# Editing a minibinder against ATP synthase subunit delta

Target, ATP synthase subunit delta from Veillonella montpellierensis (possibly one domain of it): MGVRIVADKYSEAMLELAQESNTLAQLEEELTYVQDVMKDHAELTMVLTHPVMENHVKIELIDKIFSQAISTMALNFMKVMIQRNRASYMREAIQGFITKARELRNIVEADVFVTEPLSEAAKEKLLAKLQATLQKEVILNVTIHPHIMGGMIIQIGDKRIDASVARRLEELEKTLHNAGSTQIGVNG

Starting binder, 64 residues: DDSDEEKEEIEKLAQQLLEMAFRIVDEIRKRSSESSSPKKPKMIPPLIFSVLKVVKILLELADQ

Modelled complex:
Amino acid sequence: MGVRIVADKYSEAMLELAQESNTLAQLEEELTYVQDVMKDHAELTMVLTHPVMENHVKIELIDKIFSQAISTMALNFMKVMIQRNRASYMREAIQGFITKARELRNIVEADVFVTEPLSEAAKEKLLAKLQATLQKEVILNVTIHPHIMGGMIIQIGDKRIDASVARRLEELEKTLHNAGSTQIGVNG
Amino acid sequence: DDSDEEKEEIEKLAQQLLEMAFRIVDEIRKRSSESSSPKKPKMIPPLIFSVLKVVKILLELADQ
Repeated sequence: MGVRIVADKYSEAMLELAQESNTLAQLEEELTYVQDVMKDHAELTMVLTHPVMENHVKIELIDKIFSQAISTMALNFMKVMIQRNRASYMREAIQGFITKARELRNIVEADVFVTEPLSEAAKEKLLAKLQATLQKEVILNVTIHPHIMGGMIIQIGDKRIDASVARRLEELEKTLHNAGSTQIGVNG
Repeated sequence: DDSDEEKEEIEKLAQQLLEMAFRIVDEIRKRSSESSSPKKPKMIPPLIFSVLKVVKILLELADQ
């Protein structure tokens, strides 16, 4: 029987509510935070799924942890699952919501593999260029791989983008600027 | 029978500890809102997680 099937029903219901209330981006960010907390504190999941703990205690637990960090709508998503004795599906329901929300928001993750750490300024510039090029919101995941060729590889889904793409776009911009309005323009 | 009663006492203790932690968090938050201090962003109550670690140990002992 599918843990994924039950979790997916909760994920989809929450997705519809988030769209109706125009809170999709906010809820995605908030439930990502919840996911991170549950990952960092295994004891939370253990207690939430323990059969001895009464539901009202589990509900108050998530309230005490999260009420000052996330919206009531995000809290109620978790509370409903607890009230229905579905706390064991909560982690997968949260992940399912995040995945679906990112798809609807036209968000892509960019895995960036570099030989050396990126400064915050370099991250911001890379993010801005990727978003302009892709016409999508981008989430950067930067990982250091000392042995890669070229110093930087950007992977989005199945596609690999060489660092030279960013340099090439910058060269094109300079060519257009230097050519001005009197000479051959740069094709777009 | 004695092991069943001991298990139930440990489980009750685990739940009581957690509920006590909730009351302490309530009091801390009540006093913070009465001060004119700026609200703390992303306030995670470390007390709750510390108590959760103890609760986990107690529940594991009861489950053996």

The site is a largely helical surface where the target's hydrophobic Val37, Leu44, Met46, Val47, Met53, Val57, Leu61 and Ile65 lie among charged Glu43, Glu60 and Lys64. The binder meets it with two helices.

All binding effects here, like the structures behind them, are computed estimates that experiments would have to confirm. Each mutant is built on and compared with the template, the best design so far.

## 1. Position 15

What does p.Gln15His do? In helix 1, binder Gln15 touches target Met53, Glu54 and Val57, and hydrogen-bonds to the Glu54 backbone.

Predicted affinity is about the same, and the template stays. Histidine touches target Val52 and Met53 without that hydrogen bond, suggesting the bond is dispensable.

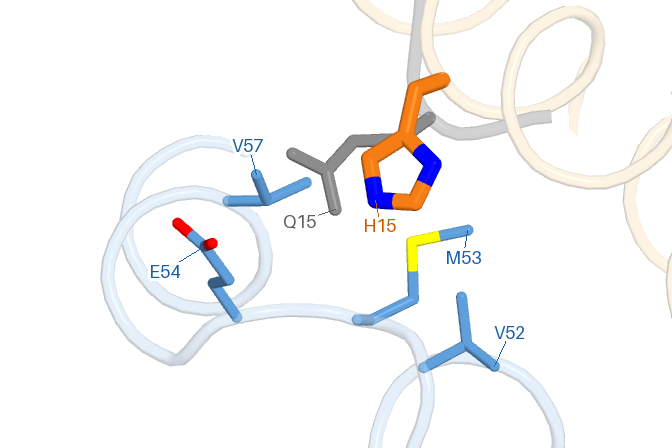
The edit p.Gln15His, old side chain gray and new orange, with target Val52, Met53, Glu54 and Val57 in blue. Dashes in these pictures mark polar contacts in a single prediction; some don't hold up in repeat predictions, and the text doesn't count them.

## 2. Position 56

Binder Lys56, in helix 2, lies against target Glu43 and Met46. What happens when p.Lys56Gln removes its charge?

The mutant scores level with the template and is set aside. Glutamine keeps both contacts, so the charge probably adds little.

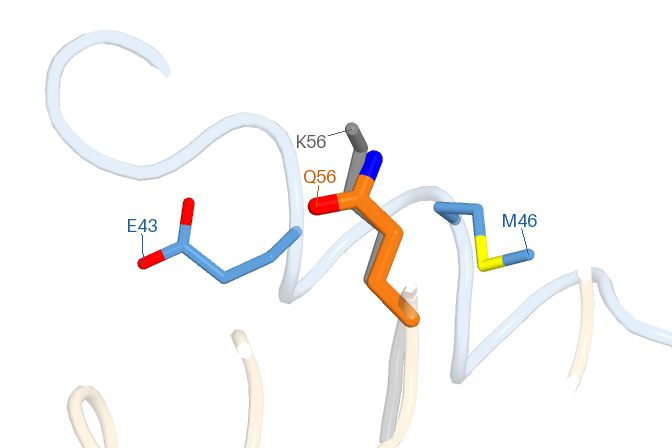
The edit p.Lys56Gln beside target Glu43 and Met46.

## 3. Positions 49, 52, 59 and 63

How do p.Phe49Gln, p.Leu52Gly, p.Leu59Phe and p.Asp63Phe fare together? Binder Phe49 touches target Val37, His41 and Ile65; binder Leu52 touches target Glu43, Leu44, Val47 and Leu61. Binder Leu59 meets target Met46, Met53 and His50, to which binder Asp63 hydrogen-bonds.

This is expected to be a far weaker binder. No reliable bound structure emerges. Stripping hydrophobic side chains from helix 2 is a plausible cause, though no edit is isolated.

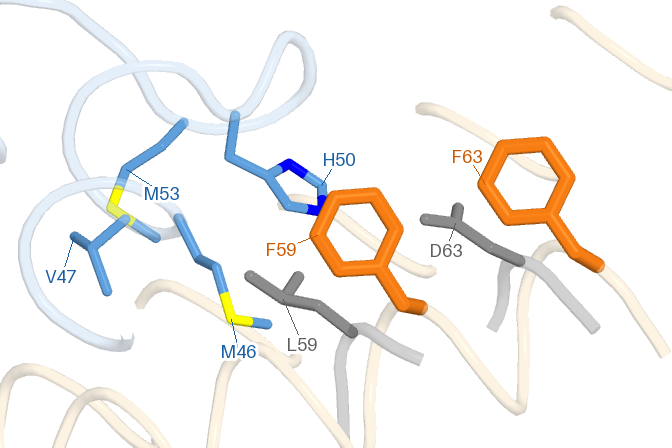
The edits p.Leu59Phe and p.Asp63Phe with target Met46, Val47, His50 and Met53.

## 4. Position 11

What follows from p.Glu11Ala, where the binder's glutamate rests on target Val52?

The modelled interaction holds steady, and the template is unchanged. Alanine still reaches Val52, so that contact apparently needs no long, charged side chain.

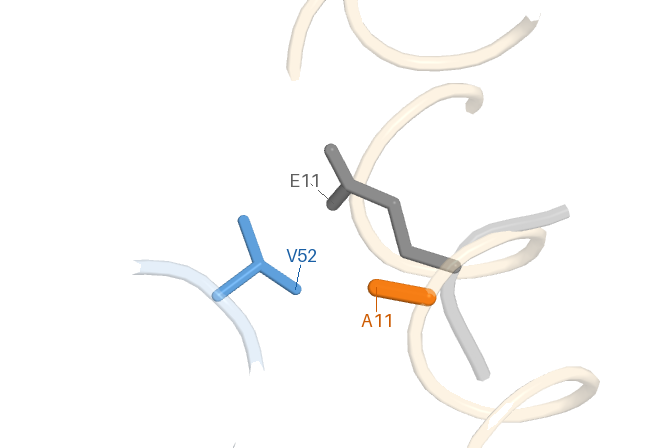
The edit p.Glu11Ala beside target Val52.

## 5. Position 48

Binder Ile48 touches target Ile65. How does shortening it with p.Ile48Val play out?

Predicted affinity hardly moves, and isoleucine stays. Valine, also branched and hydrophobic, keeps the contact, which may explain the tolerance.

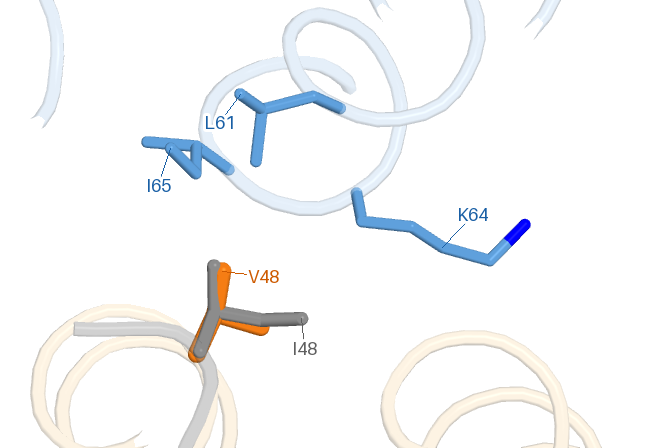
The edit p.Ile48Val with target Leu61, Lys64 and Ile65.

## 6. Position 45

What comes of p.Pro45Leu, where the binder's helix 2 proline only grazes target Lys64 and Ile65?

The mutant scores above the template and replaces it. Leucine settles against target Ile65, while binder Ile44 loses target Tyr33. The longer hydrophobic side chain probably covers surface that proline could scarcely reach.

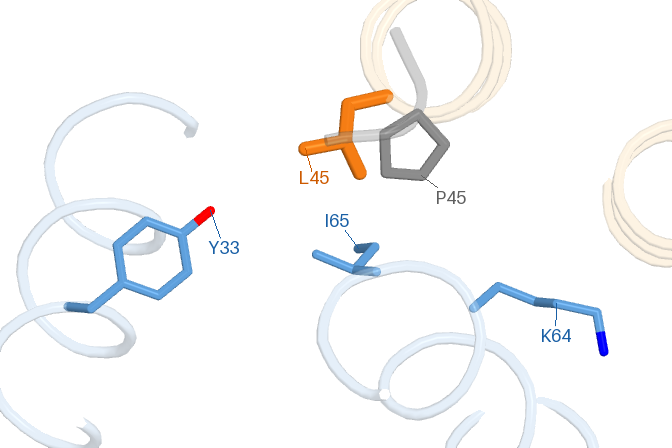
The edit p.Pro45Leu with target Tyr33, Lys64 and Ile65.

## 7. Position 26

In helix 1, binder Asp26 forms a salt bridge with target Lys64 but sits near the like-charged target Glu60. What does p.Asp26Ser do?

Predicted affinity is lower. Serine hydrogen-bonds to Lys64, and binder Arg23 loses its salt bridge to Glu60. The lost charge pairing seems to outweigh any relief from repulsion.

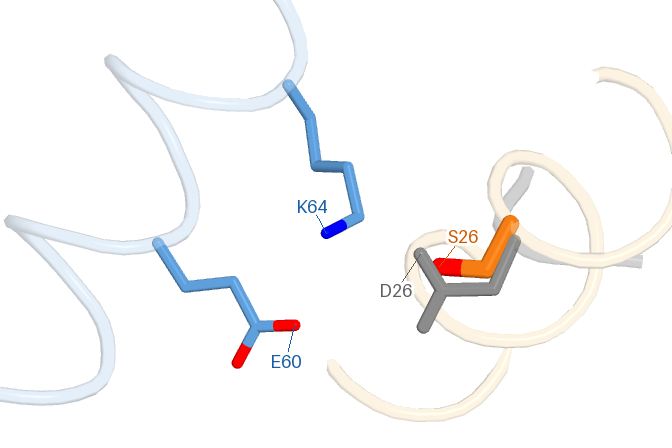
The edit p.Asp26Ser beside target Glu60 and Lys64.

## 8. Positions 18, 45, 48 and 59

What about combining p.Leu18Phe, p.Leu45Arg, p.Ile48Thr and p.Leu59Met? Binder Leu18 touches target Val57 and Leu61. Binder Leu45 and Ile48 share target Ile65, with Ile48 also reaching target Lys64, while binder Leu59 meets target Met46, His50 and Met53.

The modelled interaction gets much weaker, and the binder cannot be placed with confidence. Polar groups facing Ile65 may contribute, as may the reshaped side chains elsewhere.

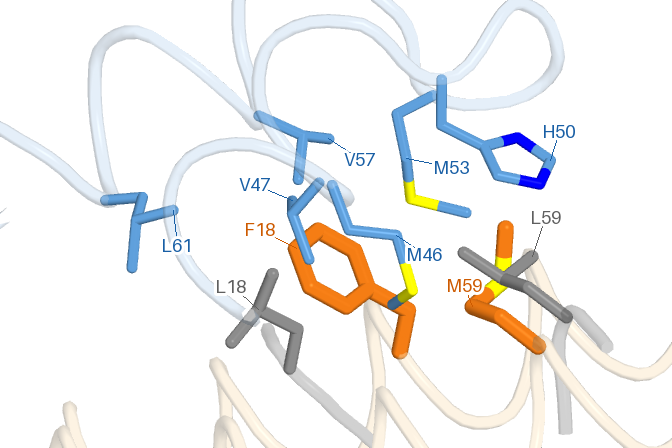
The edits p.Leu59Met and p.Leu18Phe with target Met46, Val47, His50, Met53, Val57 and Leu61.

## 9. Position 22

From helix 1, binder Phe22 spans target Val57, Glu60, Leu61 and Lys64. How does p.Phe22Val fare?

It scores far below the template. Valine reaches only Glu60 and Lys64, and binder Arg23 loses its salt bridge. The large ring is probably needed to cover hydrophobic Val57 and Leu61.

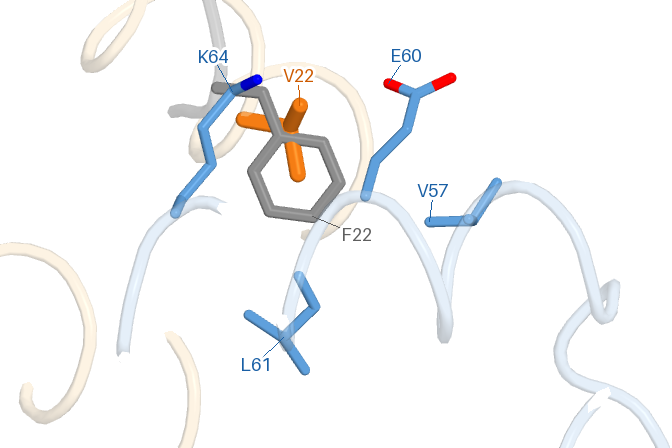
The edit p.Phe22Val with target Val57, Glu60, Leu61 and Lys64.

## 10. Positions 23, 56, 59 and 63

What is the joint effect of p.Arg23Ile, p.Lys56Met, p.Leu59Ala and p.Asp63His? Binder Arg23 pairs with target Glu60 near target Lys64, and binder Lys56 touches target Glu43 and Met46. Binder Leu59 covers target Met46, Met53 and His50, the hydrogen-bond partner of binder Asp63.

Predicted affinity is much lower. Binder Ile23 makes no lasting contact, and Ala59 keeps only target His50. Binder Met56 meets target Met46 and Val47, and binder His63 meets target His50, Pro51 and Val52. These and other new contacts apparently cannot offset the losses.

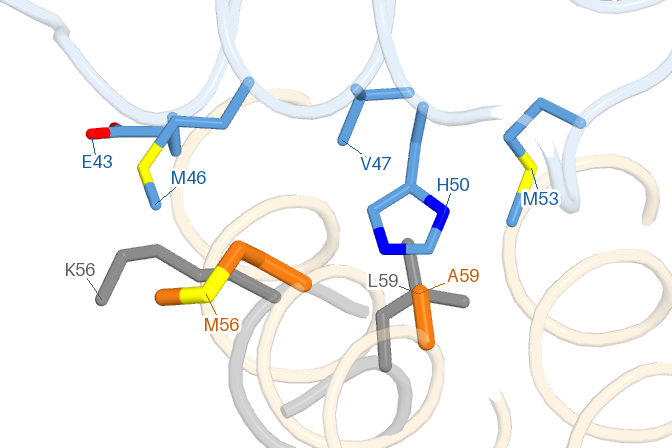
The edits p.Leu59Ala and p.Lys56Met with target Glu43, Met46, Val47, His50 and Met53.

## 11. Positions 19, 26, 29 and 53

Where do p.Glu19Leu, p.Asp26Pro, p.Arg29His and p.Lys53Leu lead? Binder Glu19 touches target Val57, and binder Lys53 touches target Glu43. Binder Asp26 pairs with target Lys64, while binder Arg29 hydrogen-bonds to that lysine's backbone and touches target Gln68.

The mutant is expected to be a much weaker binder, with no dependable bound arrangement. Proline may distort helix 1 as well as remove the salt bridge, but its share is unknown.

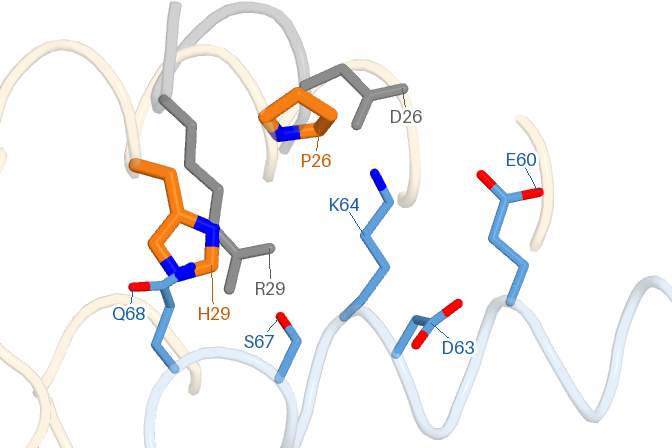
The edits p.Arg29His and p.Asp26Pro with target Glu60, Asp63, Lys64, Ser67 and Gln68.

## 12. Position 14

What comes of p.Ala14Leu, where the binder's helix 1 alanine just brushes target Met53?

The modelled interaction gets far weaker. The binder's placement becomes uncertain, so contacts cannot explain the result. There may be no room for leucine.

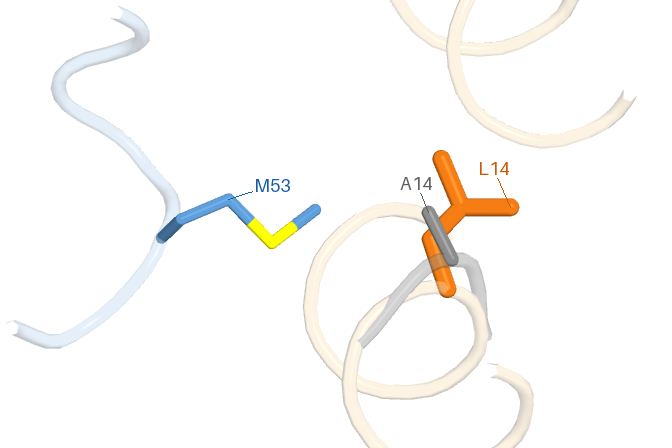
The edit p.Ala14Leu beside target Met53.

## 13. Position 26

How does p.Asp26Gln fare, replacing the binder aspartate that pairs with target Lys64 near target Glu60?

It scores below the template. Glutamine scarcely reaches Lys64, and binder Arg23 again loses its salt bridge. Together with the serine result, this suggests that the negative charge matters.

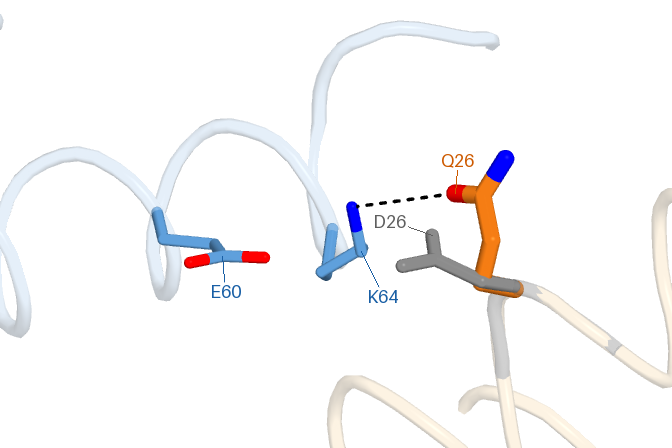
The edit p.Asp26Gln beside target Glu60 and Lys64.

## 14. Positions 23, 49, 52 and 59

What do p.Arg23Gln, p.Phe49Leu, p.Leu52Ile and p.Leu59Gln do together? Binder Arg23 pairs with target Glu60. Binder Phe49 lies on target Val37, His41 and Ile65, Leu52 on target Glu43, Leu44, Val47 and Leu61, and Leu59 on target Met46, His50 and Met53.

Predicted affinity is far lower, and no trustworthy complex emerges. Altered hydrophobic shapes or a polar residue at 59 could spoil the fit; the effects cannot be separated.

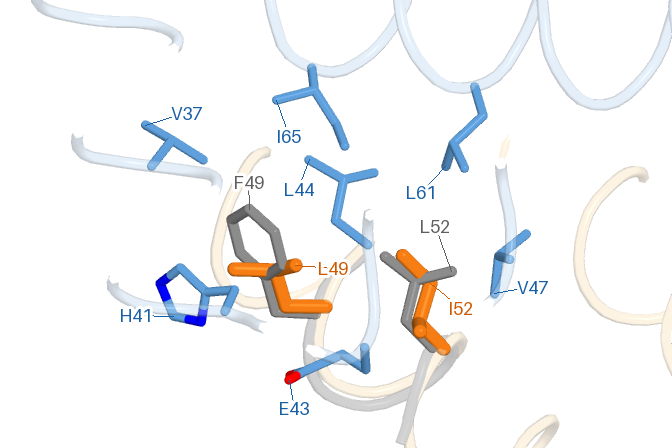
The edits p.Leu52Ile and p.Phe49Leu with target Val37, His41, Glu43, Leu44, Val47, Leu61 and Ile65.

## 15. Position 46

Binder Pro46, in helix 2, has no consistent contact with the target. What does p.Pro46Lys do?

The mutant scores about even with the template, which stays. Lysine finds no regular partner either, so this position probably lies outside the interface.

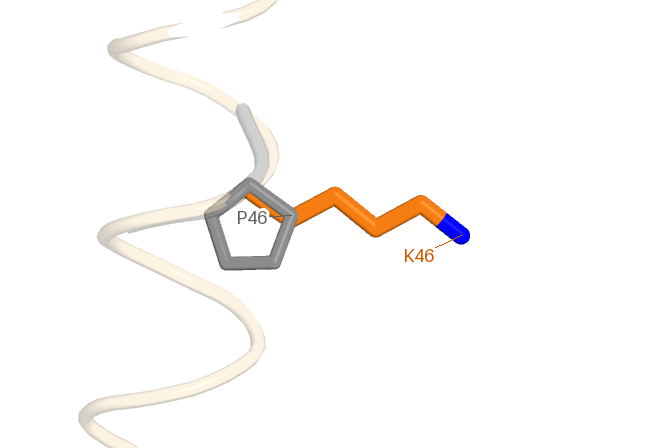
The edit p.Pro46Lys, with no target residue near enough to draw.

## 16. Positions 19, 23, 45 and 52

What results from p.Glu19Tyr, p.Arg23Glu, p.Leu45Met and p.Leu52Tyr? Binder Glu19, Arg23 and Leu45 meet target Val57, Glu60 and Ile65, respectively. Binder Leu52 sits among target Glu43, Leu44, Val47 and Leu61.

The mutant scores far below the template, and its binding position is unresolved. Tyrosine at 52 may crowd its neighbours, and glutamate at 23 may repel Glu60, though neither is tested alone.

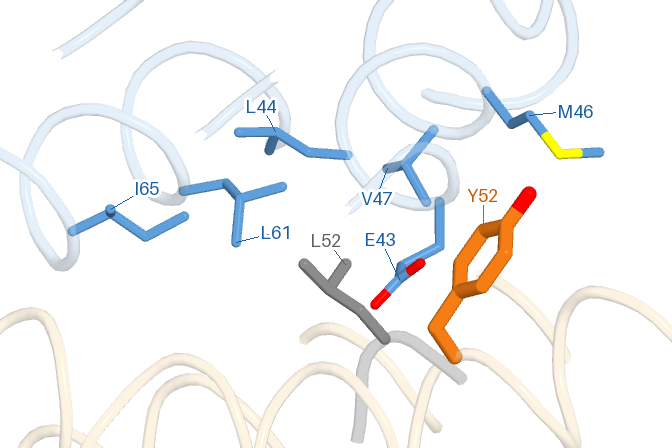
The edit p.Leu52Tyr with target Glu43, Leu44, Met46, Val47, Leu61 and Ile65.

## 17. Positions 11, 19, 41 and 61

How do p.Glu11Gly, p.Glu19Met, p.Pro41Asn and p.Leu61Arg fare together? Binder Glu11 touches target Val52, and binder Glu19 touches target Val57. Binder Pro41 and Leu61 have no persistent target contact.

Predicted affinity is higher, and all four edits enter the template. Binder Met19 rests on Val57, Gly11 grazes Val52, Asn41 brushes target Gln68, and Arg61 finds no steady partner. Binder Leu59 gains target Val47, and binder Asp63 now also leans on target His50. Methionine may suit hydrophobic Val57 better than glutamate does, but no single edit can be credited.

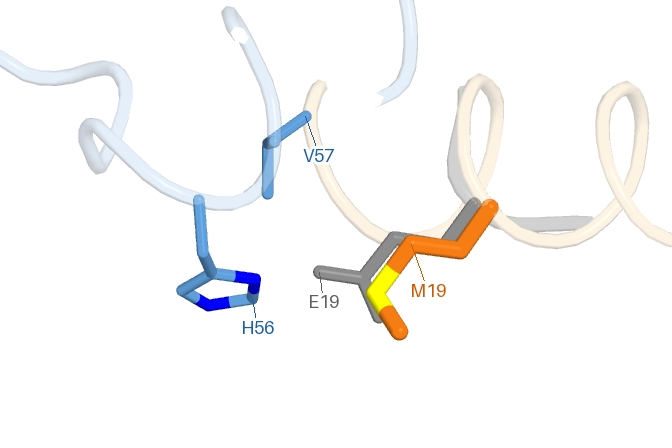
The edit p.Glu19Met beside target His56 and Val57.

## 18. Position 59

Binder Leu59 now touches target Met46, Val47, His50 and Met53. What does p.Leu59Ala do alone?

The modelled interaction gets much weaker. Alanine keeps Met46 and His50 but loses Val47 and Met53, probably leaving a hydrophobic gap. This edit may also account for much of the drop in mutant 10.

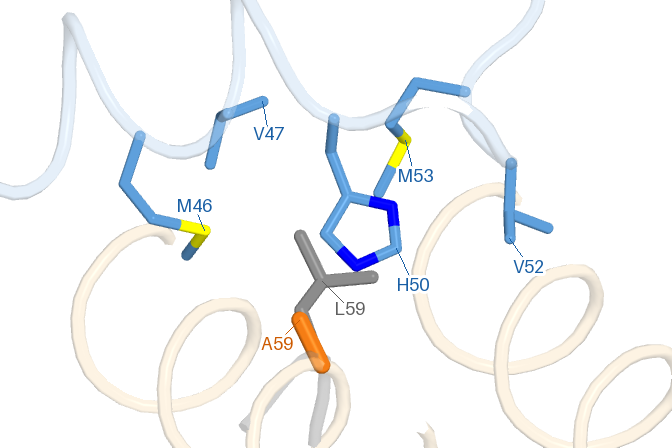
The edit p.Leu59Ala with target Met46, Val47, His50, Val52 and Met53.

## The resulting design

Mutant 17 is the best overall and is expected to be a far stronger binder than the start. It carries p.Glu11Gly, p.Glu19Met, p.Pro41Asn, p.Pro45Leu and p.Leu61Arg, and its interface is confidently predicted.

Final binder: DDSDEEKEEIGKLAQQLLMMAFRIVDEIRKRSSESSSPKKNKMILPLIFSVLKVVKILLERADQ

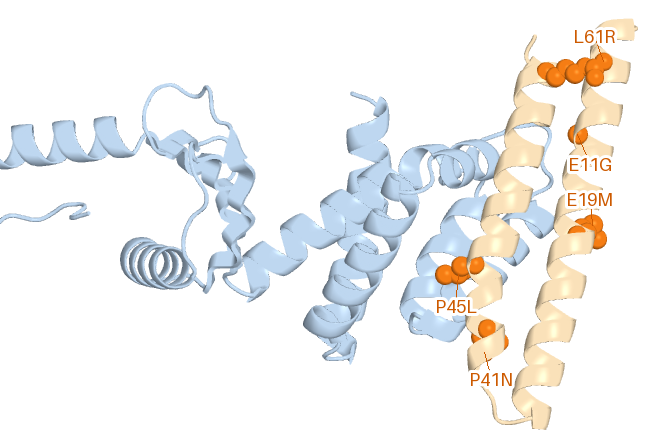
The final complex, target pale blue and binder pale orange, with side chains that differ from the start as orange spheres.

## What does this target want from a binder?

The predictions favor large hydrophobic side chains on both helices. Single edits support binder Phe22 over target Val57 and Leu61, binder Leu45 against target Ile65, and binder Leu59 beside target Val47 and Met53. Binder Phe49 and Leu52 also look central, and Met19 compatible, though all three are tested only in combinations.

Among polar contacts, the predictions favor a negative charge at binder position 26, opposite target Lys64. The salt bridge from binder Arg23 is less certain, being absent from the final interface. Binder positions 11, 15, 46, 48 and 56 tolerate the single edits tried.

The predictions argue against shrinking binder Phe22 or Leu59, neutralizing Asp26, enlarging Ala14 to leucine, or replacing several central hydrophobic residues at once.